The target is a DUF2277 family protein from Nocardia.

Target sequence: MSRNITVLRGLEPPATEQEIYAAAQEYVRKVGGVSGLSSTTKPAFDKAVATIAAATTTLLAELPTRGLPPTTDSPLR

Starting antibody Fv, numbered sequentially along each chain: VH: QITLKESGPTLVKPTQTLTLTCTFSGFSLSTSGIHVSWIRQPPGKALEWLALIFRRGYQSNNPSLKSRLTVTKDTSKNQVVLTMTNMDPVDTATYYCARVIGPFLMDYWGQGTLVTVSS VL: DIQMTQSPSSLSTSVGDRVTITCRASQGITFLVAWYQQKPGKAPKLLIYEASKLQSGVASRFSGSGSGTDFTFTISSLQPEDVATYFCQQYFFRPFTFGQGTKLEIK

Folding the sequences together gives this model.
């Protein structure tokens, strides 16, 4: 469904910051209902994306290693 | 009171391995959302980020140095260790450790330790 | 890697003057910029984070602004204790990178 929201855990090589950021950005755009950015919406959008990307980076760094790679390729690969 | 202190040799010969220890007081390395970074500053030059070690031990190193760097941590001693192989005179710098909070902000730094690499 | 280009490289001005230092990122980094003060022989001290937020315990004469690629650090009224080197840092993408610094002196 979402092109950039895919399983990143277990990728070889490991998920890049760009992959994590792209997923966070797509999530915030969809949930926030934001089709375009204005001077009033961009600050909130950017902060939400940064927060979610950082939390996702920490999540992937702290989850136990899986034995199997994802079944779907990352769209940025 | 949050403090970080770097310790280790101040003089290293070319090709040798540098080992530096950062000891933390005033917070625990097991605290959620807290990570540790290593940074260096060659004399008179800009700071250079070296590595980030996450709370649970995953490390992310500067790609320009990644094959030379290992960062480990010992939560029971509240310590993080930087190991840097194949030292060269260009690696002469003050080495800092820093506490990292999200999103990856370095809010408290150690005093730094100068490491000189020469014959 | 994201390059941070800082200007001026040095600045000499008078107590009470307004000081402005700029930092330009080689790509968009949103608001993820920190500003540091470093005195000789000392560790950097965090002053500003998220481009414009004042770190706890930092004097209100320090401020920051900007987003995207262009960032500004300001001291509203220079004090004698503000003699130091100041530099920006991006923490948007690794490797995190620093500006070259601005050496601030008093005439």
């Amino acid at each position: 469904m979402s092109r950039n929201i895919t399983v990143l855990r277990g990728l070889e090589p490991p998920a890049t910051e760009q992959e994590i950021y792209a997923a966070a950005q797509e999530y915030v755009r969809k949930v926030g209902g934001v089709s375009g950015l204005s001077s009033t919406t961009k600050p909130a959008f950017d902060k939400a994306v940064a927060t979610i990307a950082a939390a996702t980076t920490t999540l992937l760094a702290e989850l136990p290693t899986r034995g199997l790679p994802p079944t779907t390729d990352s769209p940025l690969r | 009171q949050i403090t970080l202190k770097e310790s280790g040799p101040t003089l290293v010969k070319p090709t040798q391995t540098l080992t530096l220890t950062c000891t933390f007081s005033g917070f625990s390395l097991s605290t959620s959302g807290i990570h540790v970074s290593w940074i260096r500053q060659p004399p008179g030059k800009a700071l250079e980020w070296l590595a980030l070690i996450f709370r649970r031990g995953y490390q992310s190193n500067n790609p320009s140095l990644k094959s030379r760097l290992t960062v480990t941590k010992d939560t029971s001693k509240n310590q993080v260790v930087l190991t840097m192989t194949n030292m060269d005179p260009v690696d002469t710098a003050t080495y800092y450790c820093a506490r990292v909070i999200g999103p990856f902000l370095m809010d408290y730094w150690g005093q730094g330790t100068l490491v000189t690499v020469s014959s | 890697d994201i390059q941070m280009t800082q200007s001026p490289s040095s600045l000499s001005t008078s107590v009470g003057d307004r000081v402005t230092i700029t930092c330009r990122a080689s790509q968009g980094i949103t608001f993820l910029v920190a500003w540091y003060q470093q005195k000789p022989g000392k560790a950097p001290k965090l002053l500003i984070y998220e481009a414009s937020k004042l770190q706890s315990g930092v004097a209100s004469r320090f401020s920051g602004s900007g987003s995207g690629t262009d960032f500004t650090f300001t001291i509203s009224s220079l004090q004698p204790e503000d003699v130091a080197t100041y530099f920006c840092q991006q923490y948007f993408f690794r490797p995190f990178t620093f500006g070259q610094g601005t050496k601030l002196e008093i005439k």

All structures and binding effects described here are predicted by computation, and none has been measured.

## Step 1: heavy 56, light 94

Heavy R56H/light R94K underperforms the starting design in silico by a wide margin. In the start, heavy Arg56 rests against target Glu62, while light Arg94 holds target Glu17 through packing, a salt bridge and a backbone hydrogen bond. The variant has no reliable pose, so the loss cannot be traced to either site.

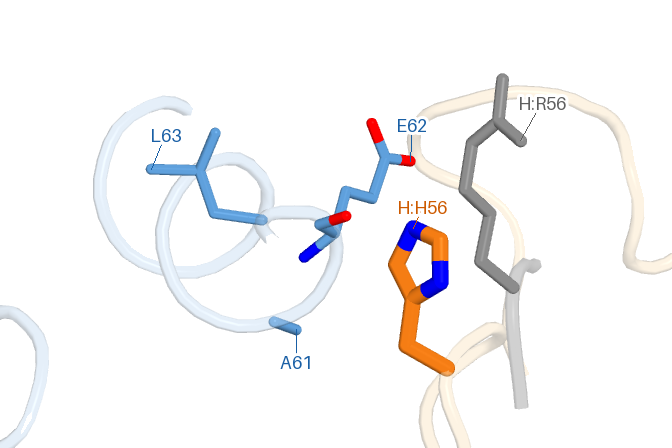
Heavy R56H near target Ala61, Glu62 and Leu63, with the old side chain gray, the new one orange and target residues blue. Each close-up shows one of several predicted models, with close polar atoms joined by dashes; the description keeps to bonds found in a majority of the models.

## Step 2: heavy 55 and 56

Heavy R55K/R56G is favored by the calculation and becomes the current lead. Lys55 still lies against target Glu62 but lacks the salt bridge of Arg55, and Gly56 only grazes that glutamate. Thinner contacts do not explain a gain, though glycine may let the loop adopt an easier backbone shape.

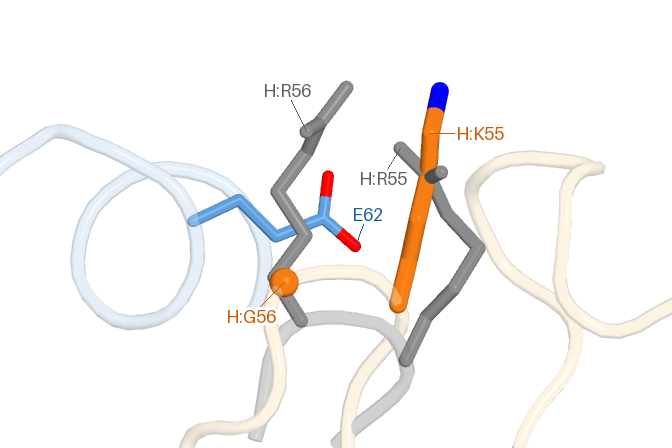
Heavy R55K/R56G beside target Glu62.

## Step 3: heavy 103, light 32

Heavy P103Q/light L32F is computed to be unfavorable against the current lead. Where Pro103 skims target Ala50 and Ala54, Gln103 presses on both and on Thr51, with which it also forms a hydrogen bond. Light 32 meets Ala50 either way. The added contacts may not repay the cost of burying a polar amide or fitting a larger ring.

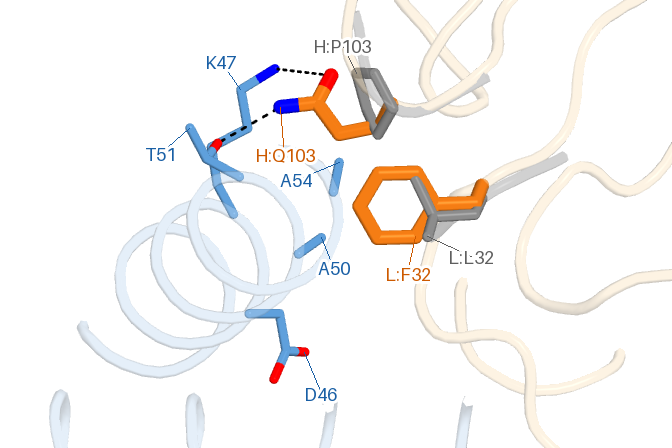
Heavy P103Q/light L32F with target Ala50, Thr51 and Ala54.

## Step 4: heavy 55 and 58

Heavy K55T/Y58F comes out about level in silico and is not carried forward. Thr55 largely withdraws from target Glu62, while Phe58 keeps the contact with Ala61 and also reaches Glu62. The shifts may offset each other, or both may matter little.

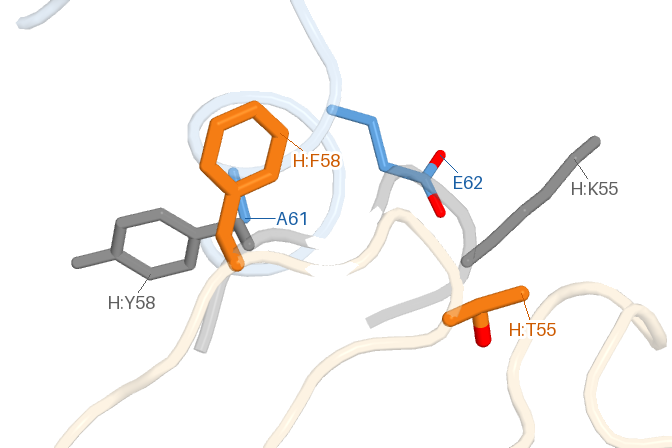
Heavy K55T/Y58F next to target Ala61 and Glu62.

## Step 5: heavy 58, light 94

The calculation strongly disfavors heavy Y58M/light R94E, and it finds no dependable binding mode. In the current lead, heavy Tyr58 touches target Ala61 and light Arg94 pairs with target Glu17. A glutamate facing Glu17 would turn attraction into repulsion, a plausible cause, although the methionine may contribute.

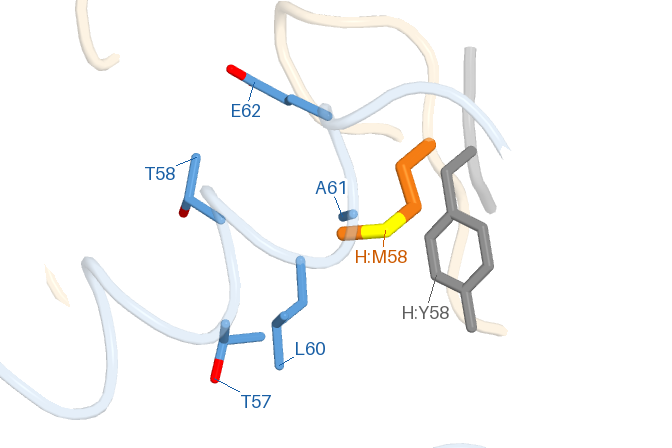
Heavy Y58M, laid onto the earlier design's pose, near target Leu60, Ala61 and Glu62.

## Step 6: heavy 102, light 93

Heavy G102I/light F93R underperforms the current lead in silico. Ile102 reaches target Ala54 and Ala55, where glycine has no stable contact, and heavy His35 settles against target Thr58. However, light Phe93 spans target Glu17, Gln18 and Tyr21, whereas Arg93 merely brushes Glu17 and Tyr21. The lost aromatic packing probably outweighs the gains.

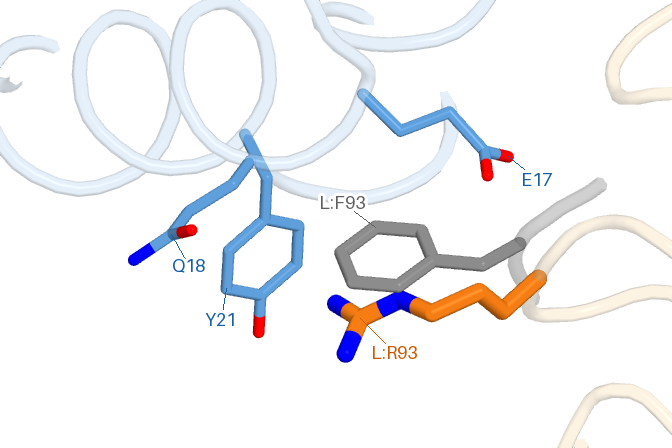
Light F93R with target Glu17, Gln18 and Tyr21.

## Step 7: light 53 and 92

Light K53Q/F92R is computed to be highly unfavorable, and the binder's placement becomes uncertain. Replacing Lys53 removes a positive charge close to target Lys47, which should in principle help. Suspicion therefore falls on losing the Phe92 ring from target Tyr21, though neither edit is tested alone.

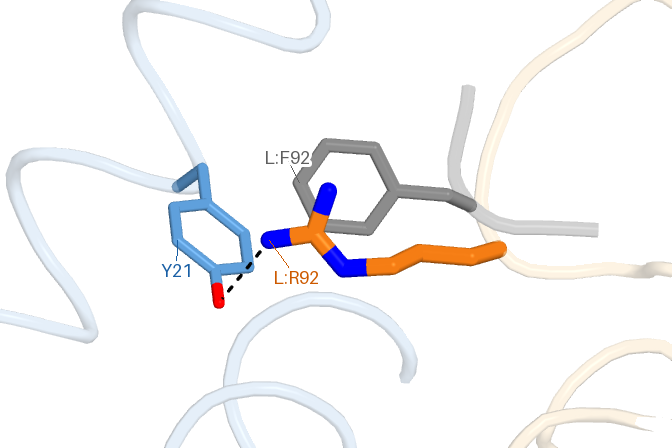
Light F92R beside target Tyr21.

## Step 8: heavy 35 and 104

Heavy H35L/F104L is disfavored by the calculation. Phe104 covers target Ala54 and Thr57, and His35 just reaches Thr58, but neither leucine keeps a steady contact. Leucine is hydrophobic too, yet at 104 it seems too short to reach the helix as the ring does.

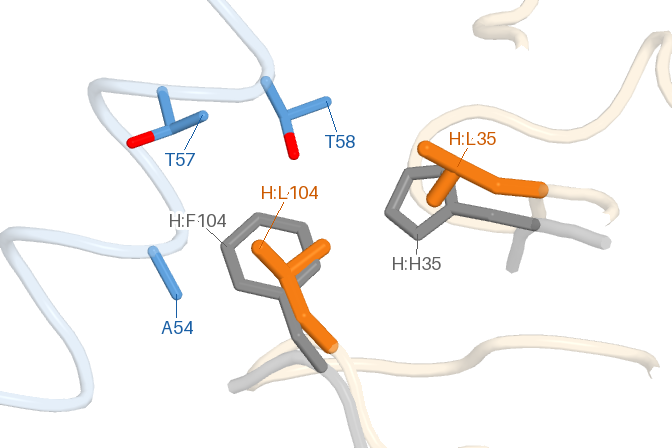
Heavy H35L/F104L with target Ala54, Thr57 and Thr58.

## Step 9: heavy 32

On its own, heavy S32R underperforms badly in silico. Ser32 forms a hydrogen bond with target Glu62, and an arginine might be expected to make that a salt bridge. Instead, no trustworthy pose emerges. The site may lack room for so long a side chain, whatever its charge.

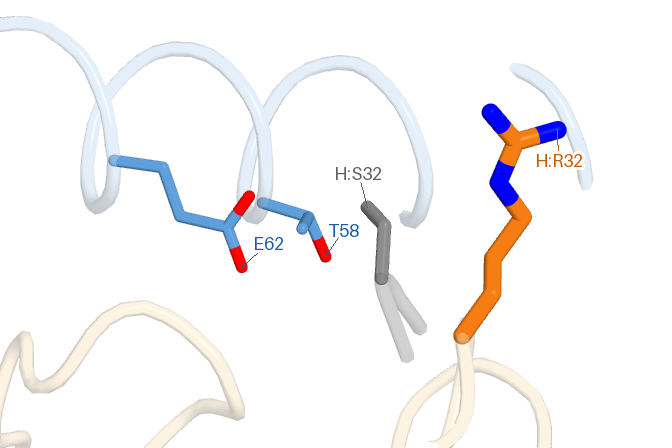
Heavy S32R, laid onto the earlier design's pose, near target Thr58 and Glu62.

## Step 10: heavy 55, light 93

Heavy K55R/light F93M is strongly disfavored by the calculation, with no convincing pose. Heavy Lys55, which lies against target Glu62, returns to a residue that the starting complex accommodates. The likelier problem is thus light Met93, whose flexible chain may poorly replace a flat ring across target Glu17, Gln18 and Tyr21.

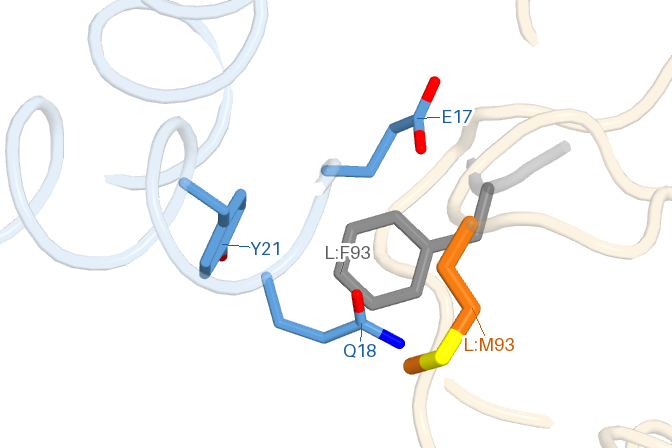
Light F93M near target Glu17, Gln18 and Tyr21.

## Step 11: heavy 54, light 93

Heavy F54L/light F93V is computed to be very unfavorable, and the complex cannot be modelled with confidence. In the current lead, heavy Phe54 sits on the target helix around Thr57 and Ala61, and light Phe93 on the patch around Tyr21. Shrinking both may loosen separate anchors at once, in unknown shares.

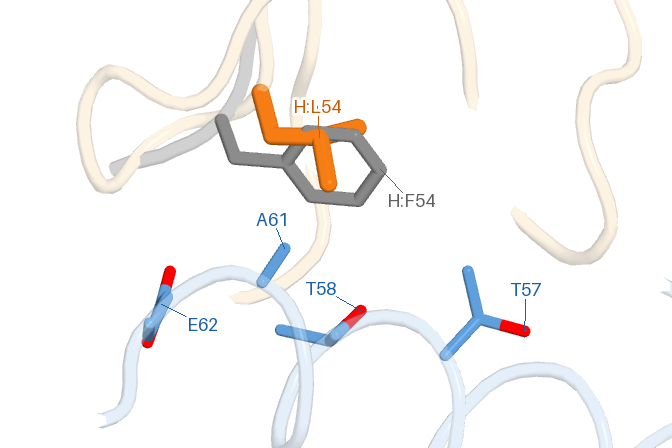
Heavy F54L with target Thr57, Thr58, Ala61 and Glu62.

## Step 12: heavy 58, light 96

Heavy Y58K/light F96Y outperforms the current lead in silico, and both edits are carried forward. Lys58 keeps the contact with target Ala61 and adds a hydrogen bond to the backbone of Leu60. Lysine plausibly suits this end of the helix, where carbonyls tend to be exposed. Light Tyr96 makes a faint contact with target Glu17 that Phe96 lacks, so either edit could contribute.

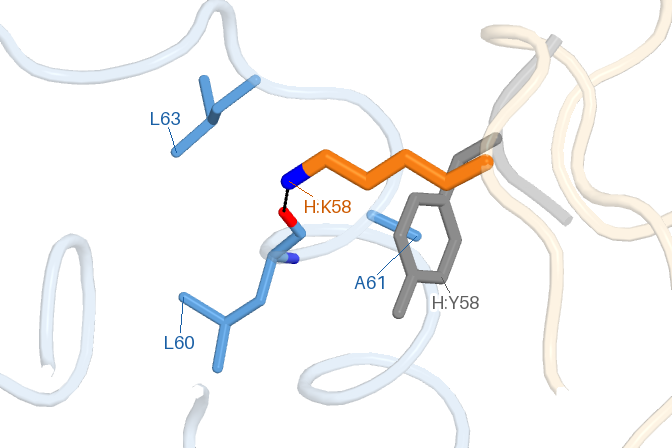
Heavy Y58K with target Leu60, Ala61 and Leu63.

## Step 13: heavy 103

Heavy P103L is computed to be favorable and joins the current lead. Proline hardly reaches target Ala50 and Ala54, while leucine packs against Lys47 and Ala50. This lone edit probably works by matching a nonpolar side chain to the alanine methyl and the lysine's hydrocarbon stem, without the polar group that glutamine brings in step 3.

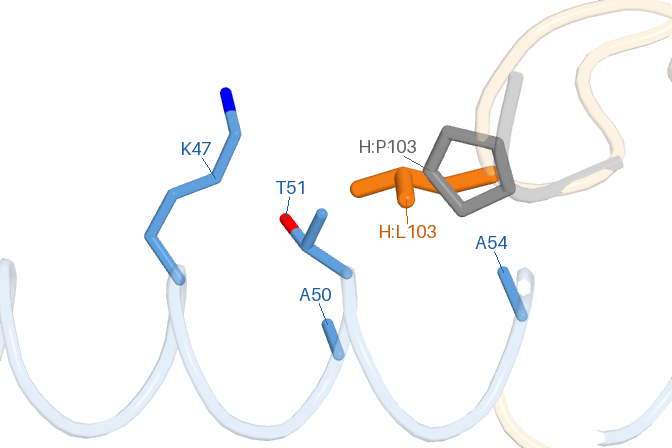
Heavy P103L among target Lys47, Ala50, Thr51 and Ala54.

## Step 14: heavy 32

The calculation is essentially indifferent to heavy S32G, so serine stays. The hydrogen bond to target Glu62 disappears, as does the contact between heavy Lys55 and that residue. Both appear dispensable, which suggests that the loss in step 9 comes from introducing arginine more than from removing serine.

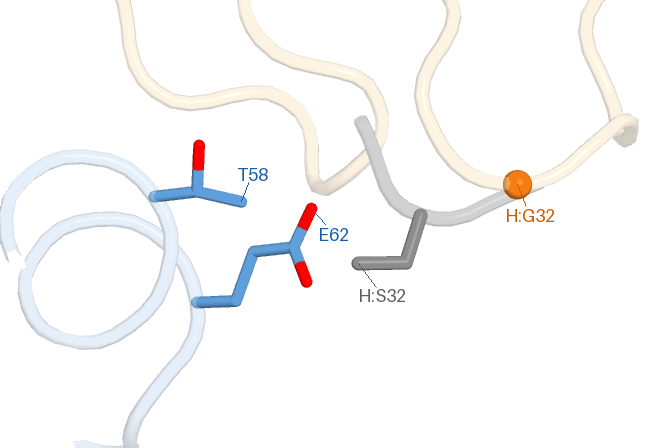
Heavy S32G beside target Thr58 and Glu62.

## Step 15: heavy 103 and 104

Heavy L103V/F104L underperforms in silico. Val103 keeps target Ala50 but trades Lys47 for Ala54, Leu104 again loses hold of Ala54 and Thr57, and heavy Lys55 leaves Glu62. New contacts from heavy His35 and Phe54 to target Thr58, and from light Leu32 to Ala50, do not compensate. Together with step 8, this points to the Phe104 ring without isolating it.

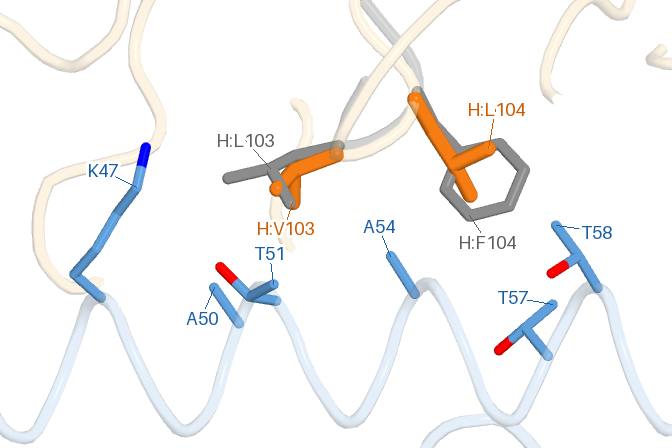
Heavy L103V/F104L with target Lys47, Ala50, Ala54 and Thr57.

## Step 16: light 93 and 96

Light F93Y/Y96H is sharply disfavored by the calculation. Tyr93 retains target Gln18 but loses Glu17 and Tyr21. His96 gains a hydrogen bond to Glu17, while heavy Leu103 slips off target Lys47. Even an added hydroxyl at light 93 may disturb the fit, although the histidine could also drive the shift.

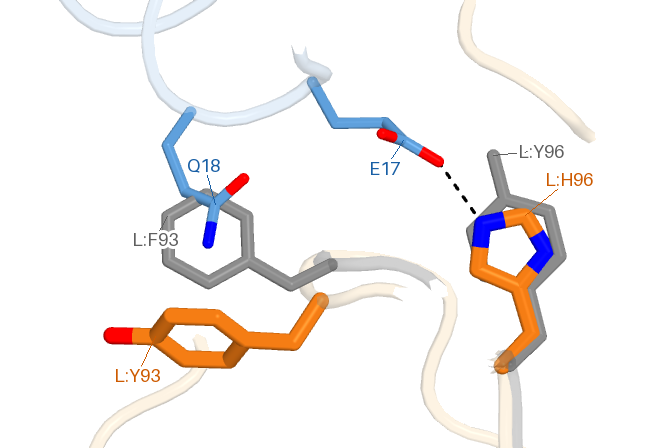
Light F93Y/Y96H near target Glu17 and Gln18, with the old binder laid onto the new pose.

## Step 17: heavy 32, light 31

Heavy S32I/light F31E is computed to be unfavorable. Light Phe31 lies across target Asp46, Lys47 and Ala50, and Glu31 replaces that packing with a negative charge near Asp46. Heavy 32 and Lys55 both lose target Glu62. Those same losses cost little in step 14, so the glutamate is the likelier cause, though isoleucine's bulk may add to it.

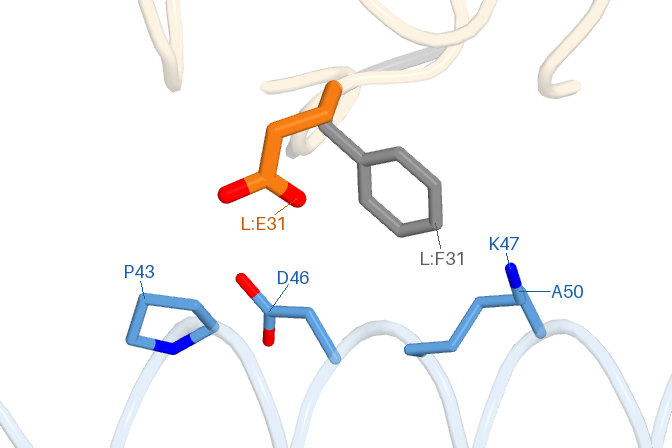
Light F31E with target Pro43, Asp46, Lys47 and Ala50.

## Step 18: light 96

Light Y96D roughly ties the current lead in silico and is not kept. The faint contact with target Glu17 goes, and heavy Lys58 gains a hydrogen bond to the backbone of target Leu63. Tyr96 seems to add little, hinting that Lys58 matters more in step 12.

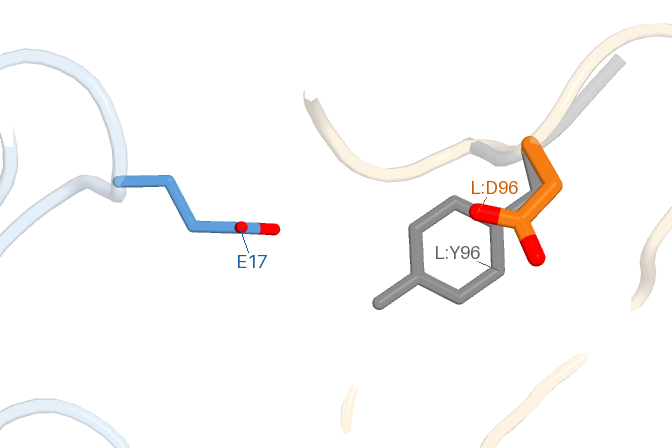
Light Y96D beside target Glu17.

## The resulting design

The overall best is the design from step 13, carrying heavy R55K/R56G/Y58K/P103L and light F96Y. It far outperforms the start in silico, and its interface is predicted with confidence.

Final sequence: VH: QITLKESGPTLVKPTQTLTLTCTFSGFSLSTSGIHVSWIRQPPGKALEWLALIFKGGKQSNNPSLKSRLTVTKDTSKNQVVLTMTNMDPVDTATYYCARVIGLFLMDYWGQGTLVTVSS VL: DIQMTQSPSSLSTSVGDRVTITCRASQGITFLVAWYQQKPGKAPKLLIYEASKLQSGVASRFSGSGSGTDFTFTISSLQPEDVATYFCQQYFFRPYTFGQGTKLEIK

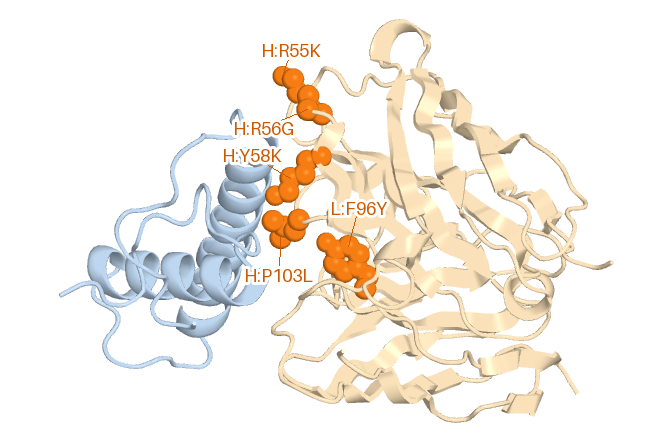
The whole final complex, with the target pale blue, the binder pale orange and side chains that differ from the start as orange spheres.

## What the predictions favor

The predictions favor aromatic and nonpolar cover along the target helix from Asp46 to Ala61: light Phe31 over Asp46, Lys47 and Ala50, heavy Leu103 on Lys47 and Ala50, heavy Phe104 on Ala54 and Thr57, and heavy Phe54 on Thr57 and Ala61. Near target Ala61 and Glu62, they favor a small residue at heavy 32 and the combination of heavy Lys55, Gly56 and Lys58. On the target's Glu17 to Tyr21 patch, they favor light Phe92 and Phe93, with light Arg94 pairing with Glu17.

The calculations argue against shrinking these rings or making them polar, placing acids opposite target Glu17 or Asp46, and putting arginine at heavy 32. Most of this evidence comes from paired edits, so individual assignments remain inferences. Throughout, extra contacts elsewhere do not rescue predicted binding when one of these phenylalanines is replaced.